# Nanobody design against a Methanospirillum HicA toxin

The target is a type II toxin-antitoxin system HicA family toxin from Methanospirillum.

Target sequence: MPSRKFVALLTKGNARLIRQRGTSHAIFERISGGIKYHAPVVMAKDELSSHYMLIVLRQLGFTDDEIEDLLG

Starting nanobody, numbered sequentially along the chain: QVQLQESGGGLVQAGGSLRLSCAVSGSDRIILYTGWYRQAPGKQREFVASISIFDGTDYRDSVKGRFTISRDNAKNTVYLQMNSLKPEDTAVYYCNADSANRGEPGDLYDYWGQGTQVTVSS

The two are predicted to dock like this:
């Protein structure tokens, strides 16, 4: 899926962009269970792989069930 | 606390090559991005290249095809290979890292090295 659609899914999962320098160094933050999680996110790509999306979601503290709910 | 130590700068003729190194030490923190910025006298510091924790790379347009960023996780070191150097590449090059705490409430922190001089003569 394109980065824009993936960013919309991250937002639905309560992750938010907290740093971006142009199109570089985009960092999202998600707070879950009192813990802050951070991940770099590619913001301007036509197609993100499933593998890339999964490693970002796991870095942001999404559980397997939450990932399934978000993508399913 | 994260410490960044640059090396590999120097004087080189136009068309030559240099490899900069940035050794990252002193912390259990997650390093989300490591990258290079440069600053020439009288100019603002500008982005050169970055590599993320997921191996995603990005480059300033003027260095694409000439510069390559890479990482050796075993040595906790990020490299900038600079080929086909031009006089306009002359600057102090700074290593930068964006880091986060794992498992605790906390903020992002960014860290900067002291810089290494790159001088490209014609």
């Amino acid at each position: 899926m394109p980065s824009r659609k993936f960013v919309a899914l991250l937002t639905k999962g309560n992750a938010r962009l907290i740093r971006q320098r142009g199109t570089s160094h985009a960092i999202f933050e998600r707070i879950s269970g009192g813990i802050k999680y951070h991940a770099p996110v590619v913001m301007a790509k036509d197609e993100l792989s499933s593998h890339y999306m999964l490693i970002v979601l796991r870095q942001l503290g999404f559980t397997d069930d939450e990932i399934e709910d978000l993508l399913g | 606390q994260v410490q960044l130590q640059e090396s590999g700068g120097g004087l080189v003729q136009a068309g030559g090559s240099l490899r900069l190194s940035c050794a990252v030490s002193g912390s259990d923190r997650i390093i989300l991005y490591t990258g290079w910025y440069r600053q020439a006298p009288g100019k603002q510091r500008e982005f050169v290249a970055s590599i993320s924790i997921f191996d995603g790379t990005d480059y300033r347009d003027s260095v694409k095809g000439r510069f390559t960023i890479s990482r050796d996780n075993a040595k906790n070191t990020v490299y900038l290979q600079m080929n086909s150097l031009k006089p306009e590449d002359t600057a102090v090059y700074y290593c930068n890292a964006d880091s986060a705490n794992r498992g605790e409430p906390g903020d992002l922190y960014d860290y900067w090295g002291q810089g290494t001089q790159v001088t490209v003569s014609s």

All structures and binding outcomes here come from a prediction model, not from measurements.

## Trial 1

Y33W in CDR1 and F54Y in CDR2 are together predicted to improve binding over the starting design, and become the baseline. W33 packs against target R21, giving up the old tyrosine's contacts with H25, A26, I27 and P40. Y54 stays on target P40, I55 and V56 but trades Q59 for Y52. Binder D58 gains hydrogen bonds to target T23, which may help offset the losses.

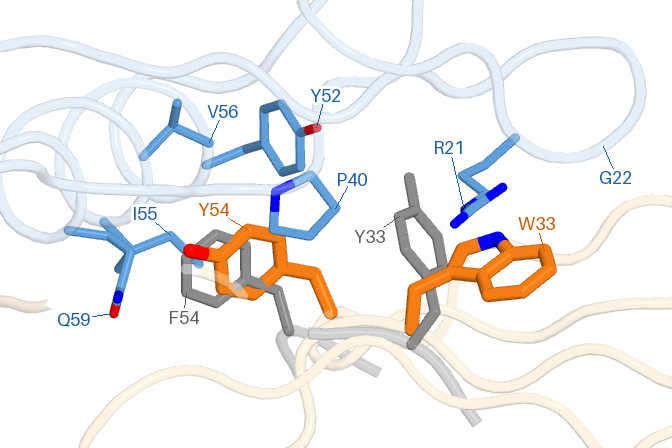
F54Y and Y33W near target R21, P40 and Y52, with old side chains gray, new ones orange and target residues blue. Throughout, dashed lines are the polar contacts of just the one model drawn; the discussion ignores those that don't recur across predictions.

## Trial 2

With S50Y, G56S and Y59H in CDR2 and N96T in CDR3, predicted affinity falls. Y50 and S56 add hydrogen bonds to target R21 and H25 respectively, while H59 and T96 make no lasting contact. Binder D58 loses its hold on target T23, perhaps costing more than the new bonds return.

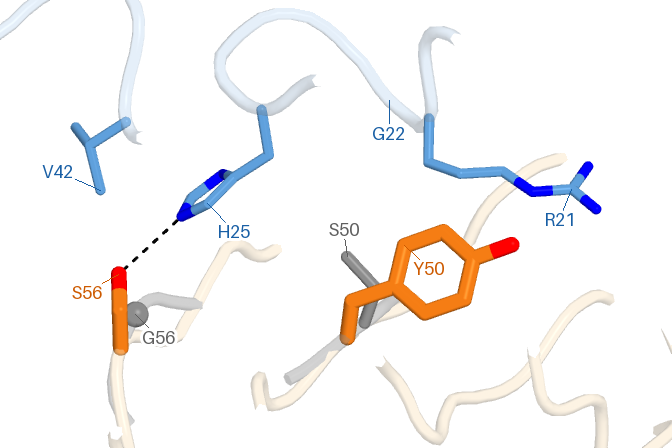
S50Y and G56S near target R21 and H25.

## Trial 3

L32M and W33L in CDR1, with P105A in CDR3, are predicted to diminish binding. M32 keeps the leucine's contacts with target H38 and P40, and L33 reaches H25 and I27 as well as R21. The smaller A105 gives up the proline's packing on target I35 and Y37, one possible cost.

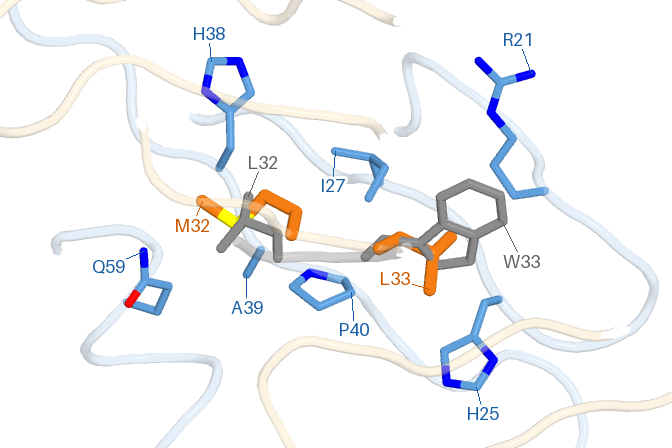
L32M and W33L near target R21, I27, H38 and P40.

## Trial 4

D58R in CDR2 and D110E in CDR3 make the nanobody far less likely to bind, by the model, which cannot place it reliably. In the baseline, D58 hydrogen-bonds to the backbone and side chains of target T23 and S24, while D110 only grazes R19 and R21. A long, positive arginine is probably a poor substitute for the short acceptor at 58.

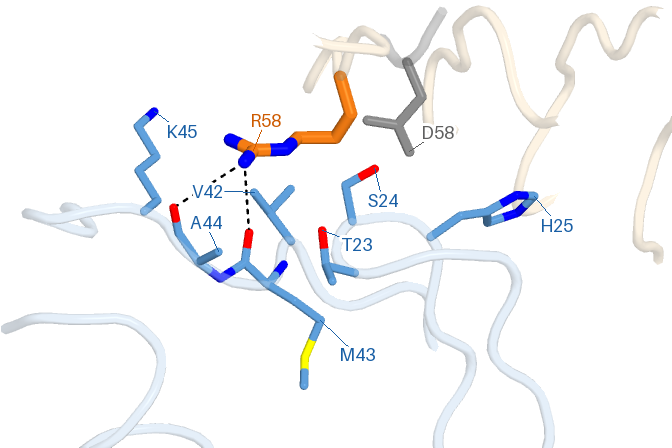
D58R near target T23 and S24.

## Trial 5

Y54R and G56S in CDR2, with D98F and L108Y in CDR3, are predicted to impair binding severely. No dependable pose emerges, so only the old contacts offer clues. The swaps remove D98's salt bridges to target R19 and R21, replace the ring lying on P40, Y52, I55 and V56 with a charged group, and enlarge the residue against R19, I27 and H38.

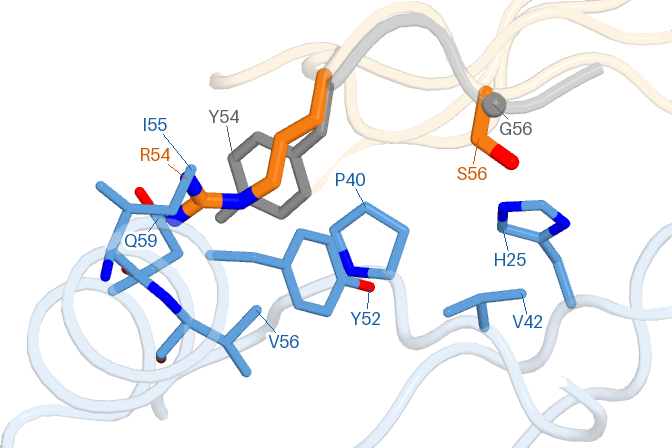
Y54R and G56S, laid onto the baseline pose, near target H25, P40 and I55.

## Trial 6

The variant with W33Y in CDR1, G56W in CDR2 and D110Y in CDR3 is inferior by the score. Y33 recovers its backbone hydrogen bond to target A26 and its broad packing, W56 reaches target V42 and Y52, and Y110 rests on R19. Binder Y54, however, loses target Y52 and V56, suggesting that the bulky tryptophan competes with its neighbour.

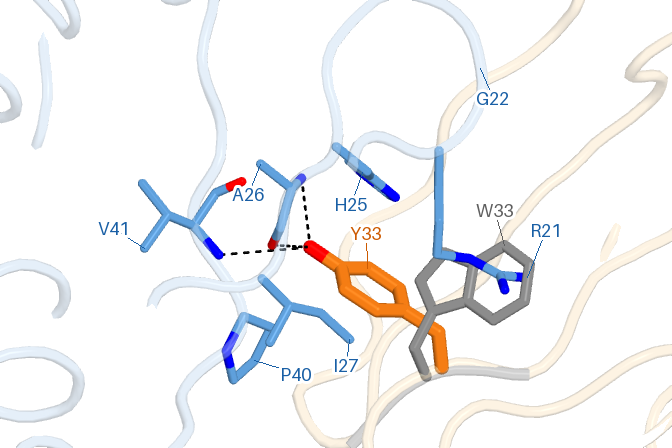
W33Y near target R21, H25, A26 and I27.

## Trial 7

Predicted affinity falls sharply with W33R in CDR1, G56A in CDR2 and D110T in CDR3. R33 still packs on target R21 and adds I27, but now two positive charges sit close together. That repulsion plausibly outweighs T110's new hydrogen bonds to target R19 and R21. A56 only brushes target H25 and V42.

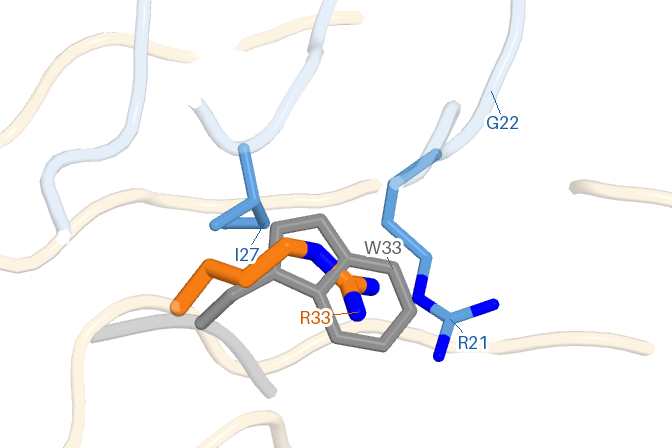
W33R near target R21 and I27.

## Trial 8

S52D, Y54F and G56V in CDR2, with G106D in CDR3, are predicted to boost binding, and all enter the baseline. D52 keeps target P40 and adds a hydrogen bond to H25. The restored F54 trades target Y52 for Q59, while V56 packs on target H25, V42 and Y52, where glycine offered almost nothing. This fuller coverage may compensate for D106 losing the glycine's backbone hydrogen bonds to target K36 and H38.

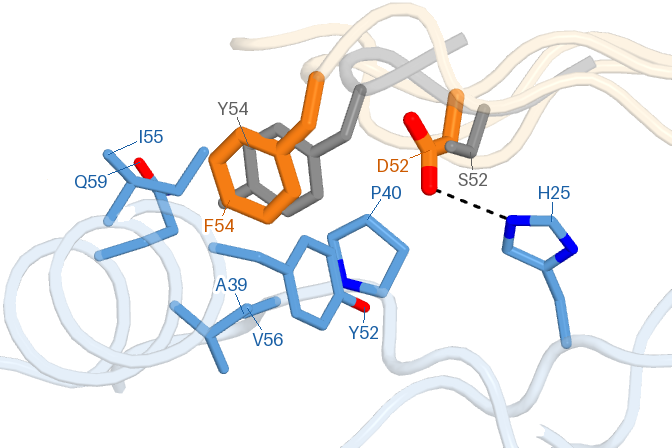
Y54F and S52D near target H25, P40, Y52 and Q59.

## Trial 9

L32K in CDR1, with G103S and D107L in CDR3, is far inferior by the score. K32 hydrogen-bonds to target Q59 and the H38 backbone but abandons the leucine's packing on I27, H38 and P40. L107 forfeits a salt bridge to target K36, and S103 has no stable contact. Both swaps of polarity seem ill matched to the surfaces they face.

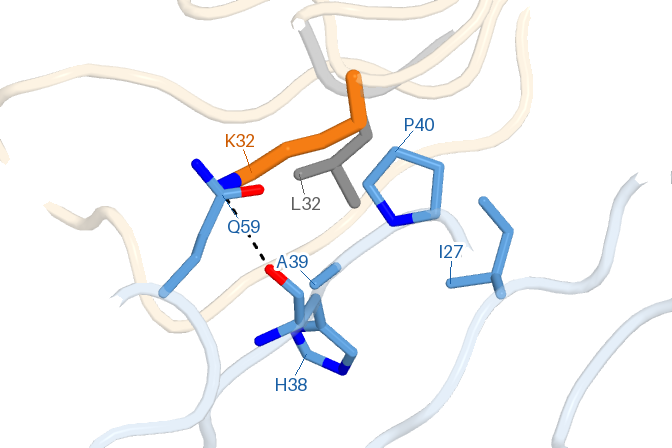
L32K near target I27, H38, P40 and Q59.

## Trial 10

By the model, L32I in CDR1, D52G in CDR2 and D98W in CDR3 make binding much less likely. The complex has no trustworthy pose. I32 reshapes the side chain that lay on target I27, H38 and P40, but the likelier costs are losing D52's hydrogen bond to H25 and D98's salt bridges to R19 and R21.

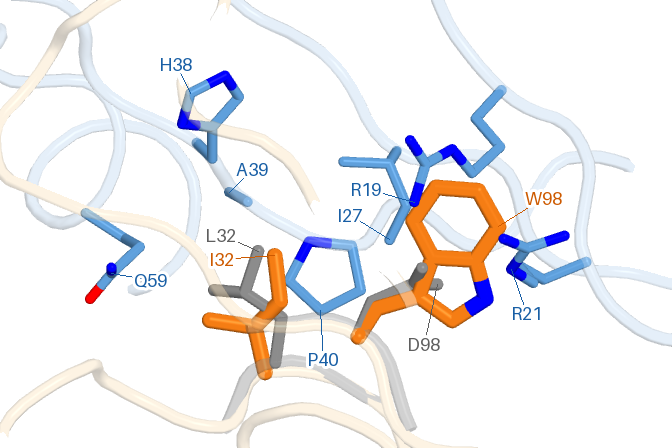
D98W and L32I, laid onto the baseline pose, near target R19, R21, I27 and H38.

## Trial 11

D58Y in CDR2 and D98Q in CDR3 are predicted to diminish binding greatly. Y58 packs on target S24, H25 and V42 instead of hydrogen-bonding to T23 and S24. Neutral Q98 touches target R19 and I27 but cannot form salt bridges. Framework F47 also leaves target G22 and T23. Packing apparently cannot replace the two aspartates' polar interactions.

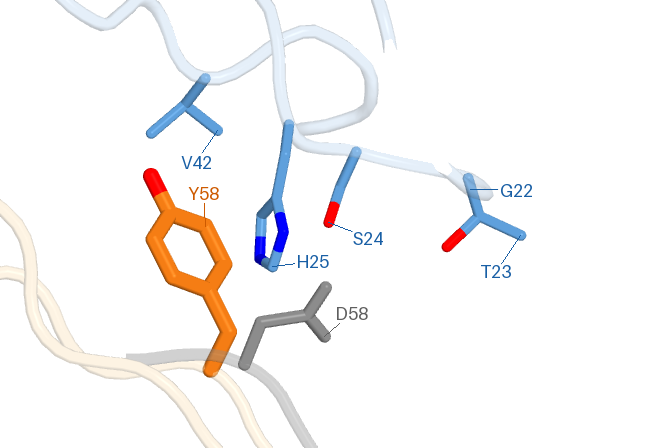
D58Y near target T23, S24, H25 and V42.

## Trial 12

Combining L32F in CDR1, I53E in CDR2, and G103R and D107E in CDR3 is predicted to impair binding. F32 keeps target H38 and P40 but loses I27, while E53 keeps P40 and adds a hydrogen bond to Q59. R103 finds no regular partner. E107 preserves the salt bridge to target K36, yet the longer acid also approaches E29, where repulsion may count against it.

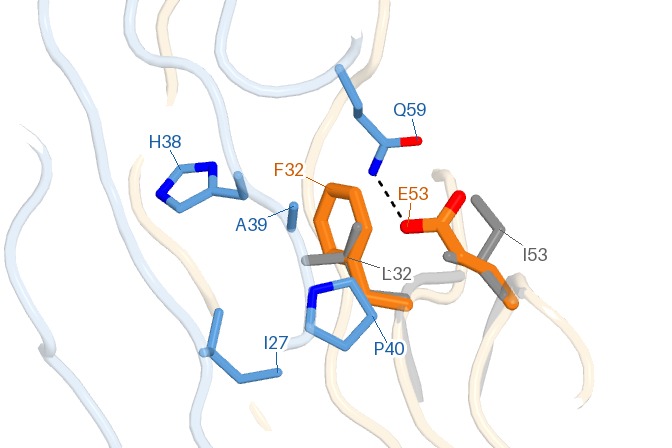
L32F and I53E near target H38, P40 and Q59.

## Trial 13

Predicted affinity falls with V56S in CDR2 and N96D, L108N and D110Y in CDR3. S56 only skims target H25, V42 and Y52, and N108 loses the leucine's packing on I18, R19, I27 and H38. D96 makes no lasting contact, while Y110 leans on target R21. Giving up two nonpolar contacts for polar side chains is the likely cost.

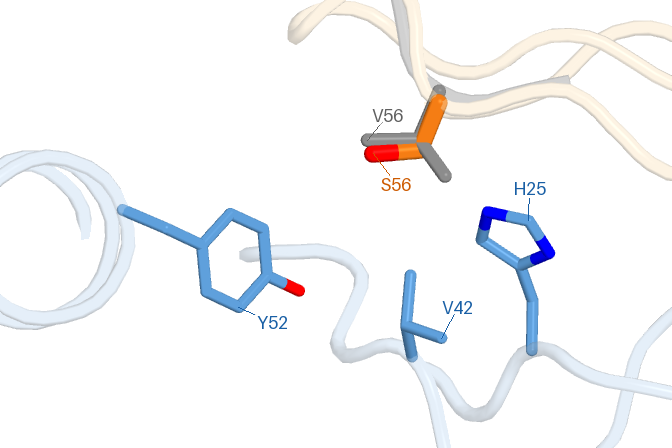
V56S near target H25, V42 and Y52.

## Trial 14

The design carrying D52E and F54Y in CDR2 and D98G in CDR3 is much inferior by the score. The longer E52 keeps target P40 but loses H25, and G98 surrenders the salt bridges to R19 and R21. Y54 makes the same contacts as in the earlier baseline, so the changes at 52 and 98 are the stronger suspects.

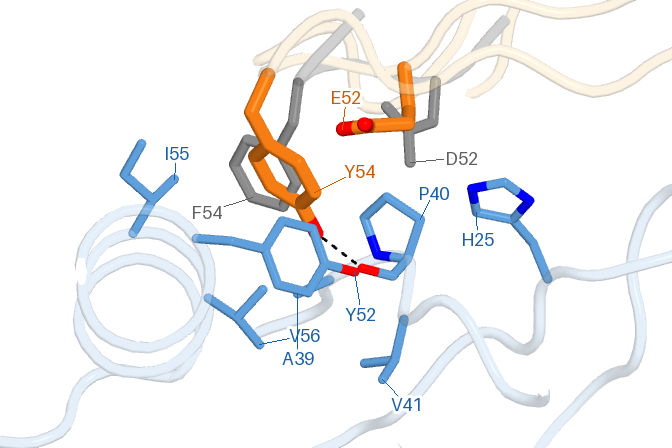
F54Y and D52E near target H25, P40 and Y52.

## Trial 15

F54W and D58L in CDR2, with N96P and G103D in CDR3, are predicted to impair binding heavily. W54 touches the same target residues as phenylalanine, and P96 and D103 contribute little contact. L58 packs on target S24, but its side chain cannot hydrogen-bond to T23 or S24, and framework F47 again leaves target G22 and T23. Losing this loop is a plausible explanation.

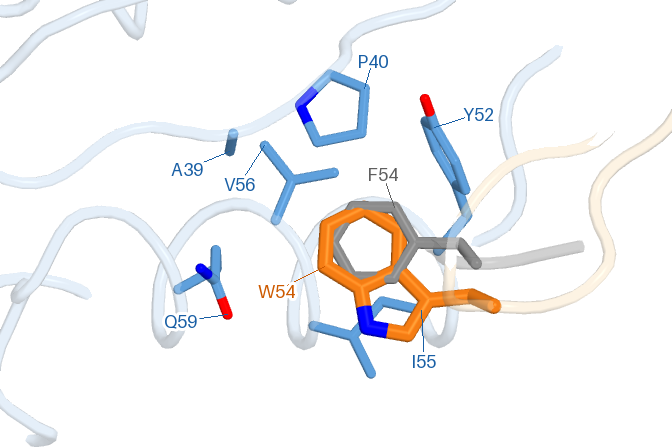
F54W near target P40, I55, V56 and Q59.

## Trial 16

With I30R in CDR1 and A100V and N101P in CDR3, predicted affinity rises, and the swaps are kept. R30 hydrogen-bonds to target Q59, where isoleucine had no consistent contact. V100 offers target H38 a larger nonpolar side chain. P101 has no steady contact but may stiffen CDR3, whose P105 now packs on target I35 and Y37. The individual contributions cannot be separated.

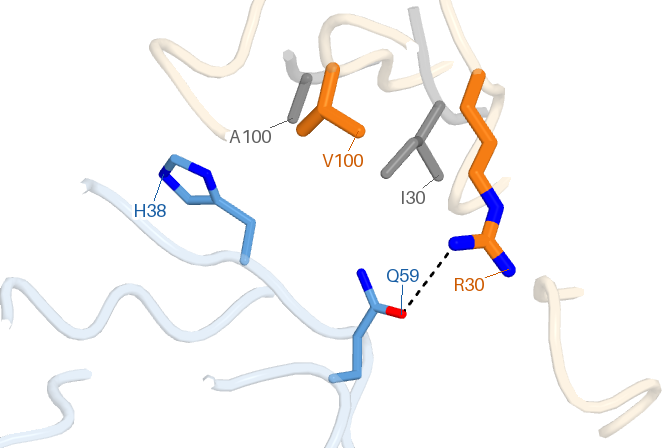
A100V and I30R near target H38 and Q59.

## What the predictions favor

The trial 16 design is the best overall, with a confidently modelled interface and a score far superior to the start. It carries I30R, Y33W, S52D, G56V, A100V, N101P and G106D.

Final sequence: QVQLQESGGGLVQAGGSLRLSCAVSGSDRRILWTGWYRQAPGKQREFVASIDIFDVTDYRDSVKGRFTISRDNAKNTVYLQMNSLKPEDTAVYYCNADSVPRGEPDDLYDYWGQGTQVTVSS

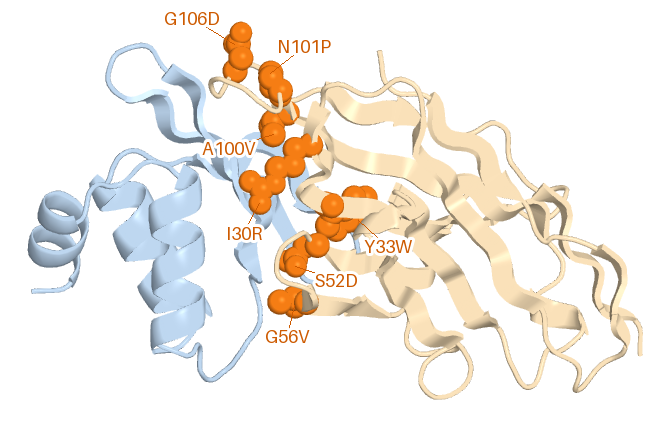
The final complex, with the target pale blue, the binder pale orange and side chains changed from the start as orange spheres.

Every trial combines swaps, so preferences at single positions are inferences. The clearest are for two binder aspartates: D58, hydrogen-bonding to the target's T23–S24 loop, and D98, pairing with target R19 and R21. Every variant replacing either is predicted to bind far more weakly. The predictions also favor short acids at 52, against target H25, and at 107, against target K36.

Nonpolar packing carries much of the rest. The favored binder has phenylalanine or tyrosine at 54 on target P40, I55 and V56, a compact valine at 56 beside H25 and V42, and tryptophan at 33 against R21. Binder L32, V100 and L108 surround target H38, P105 covers I35 and Y37, and R30 reaches Q59.

The predictions argue against positive charge beside target R21, a longer acid near target E29, crowding at binder position 56, and polar replacements for the binder's packing residues. Above all, they disfavor trading the aspartates' hydrogen bonds and salt bridges for extra bulk.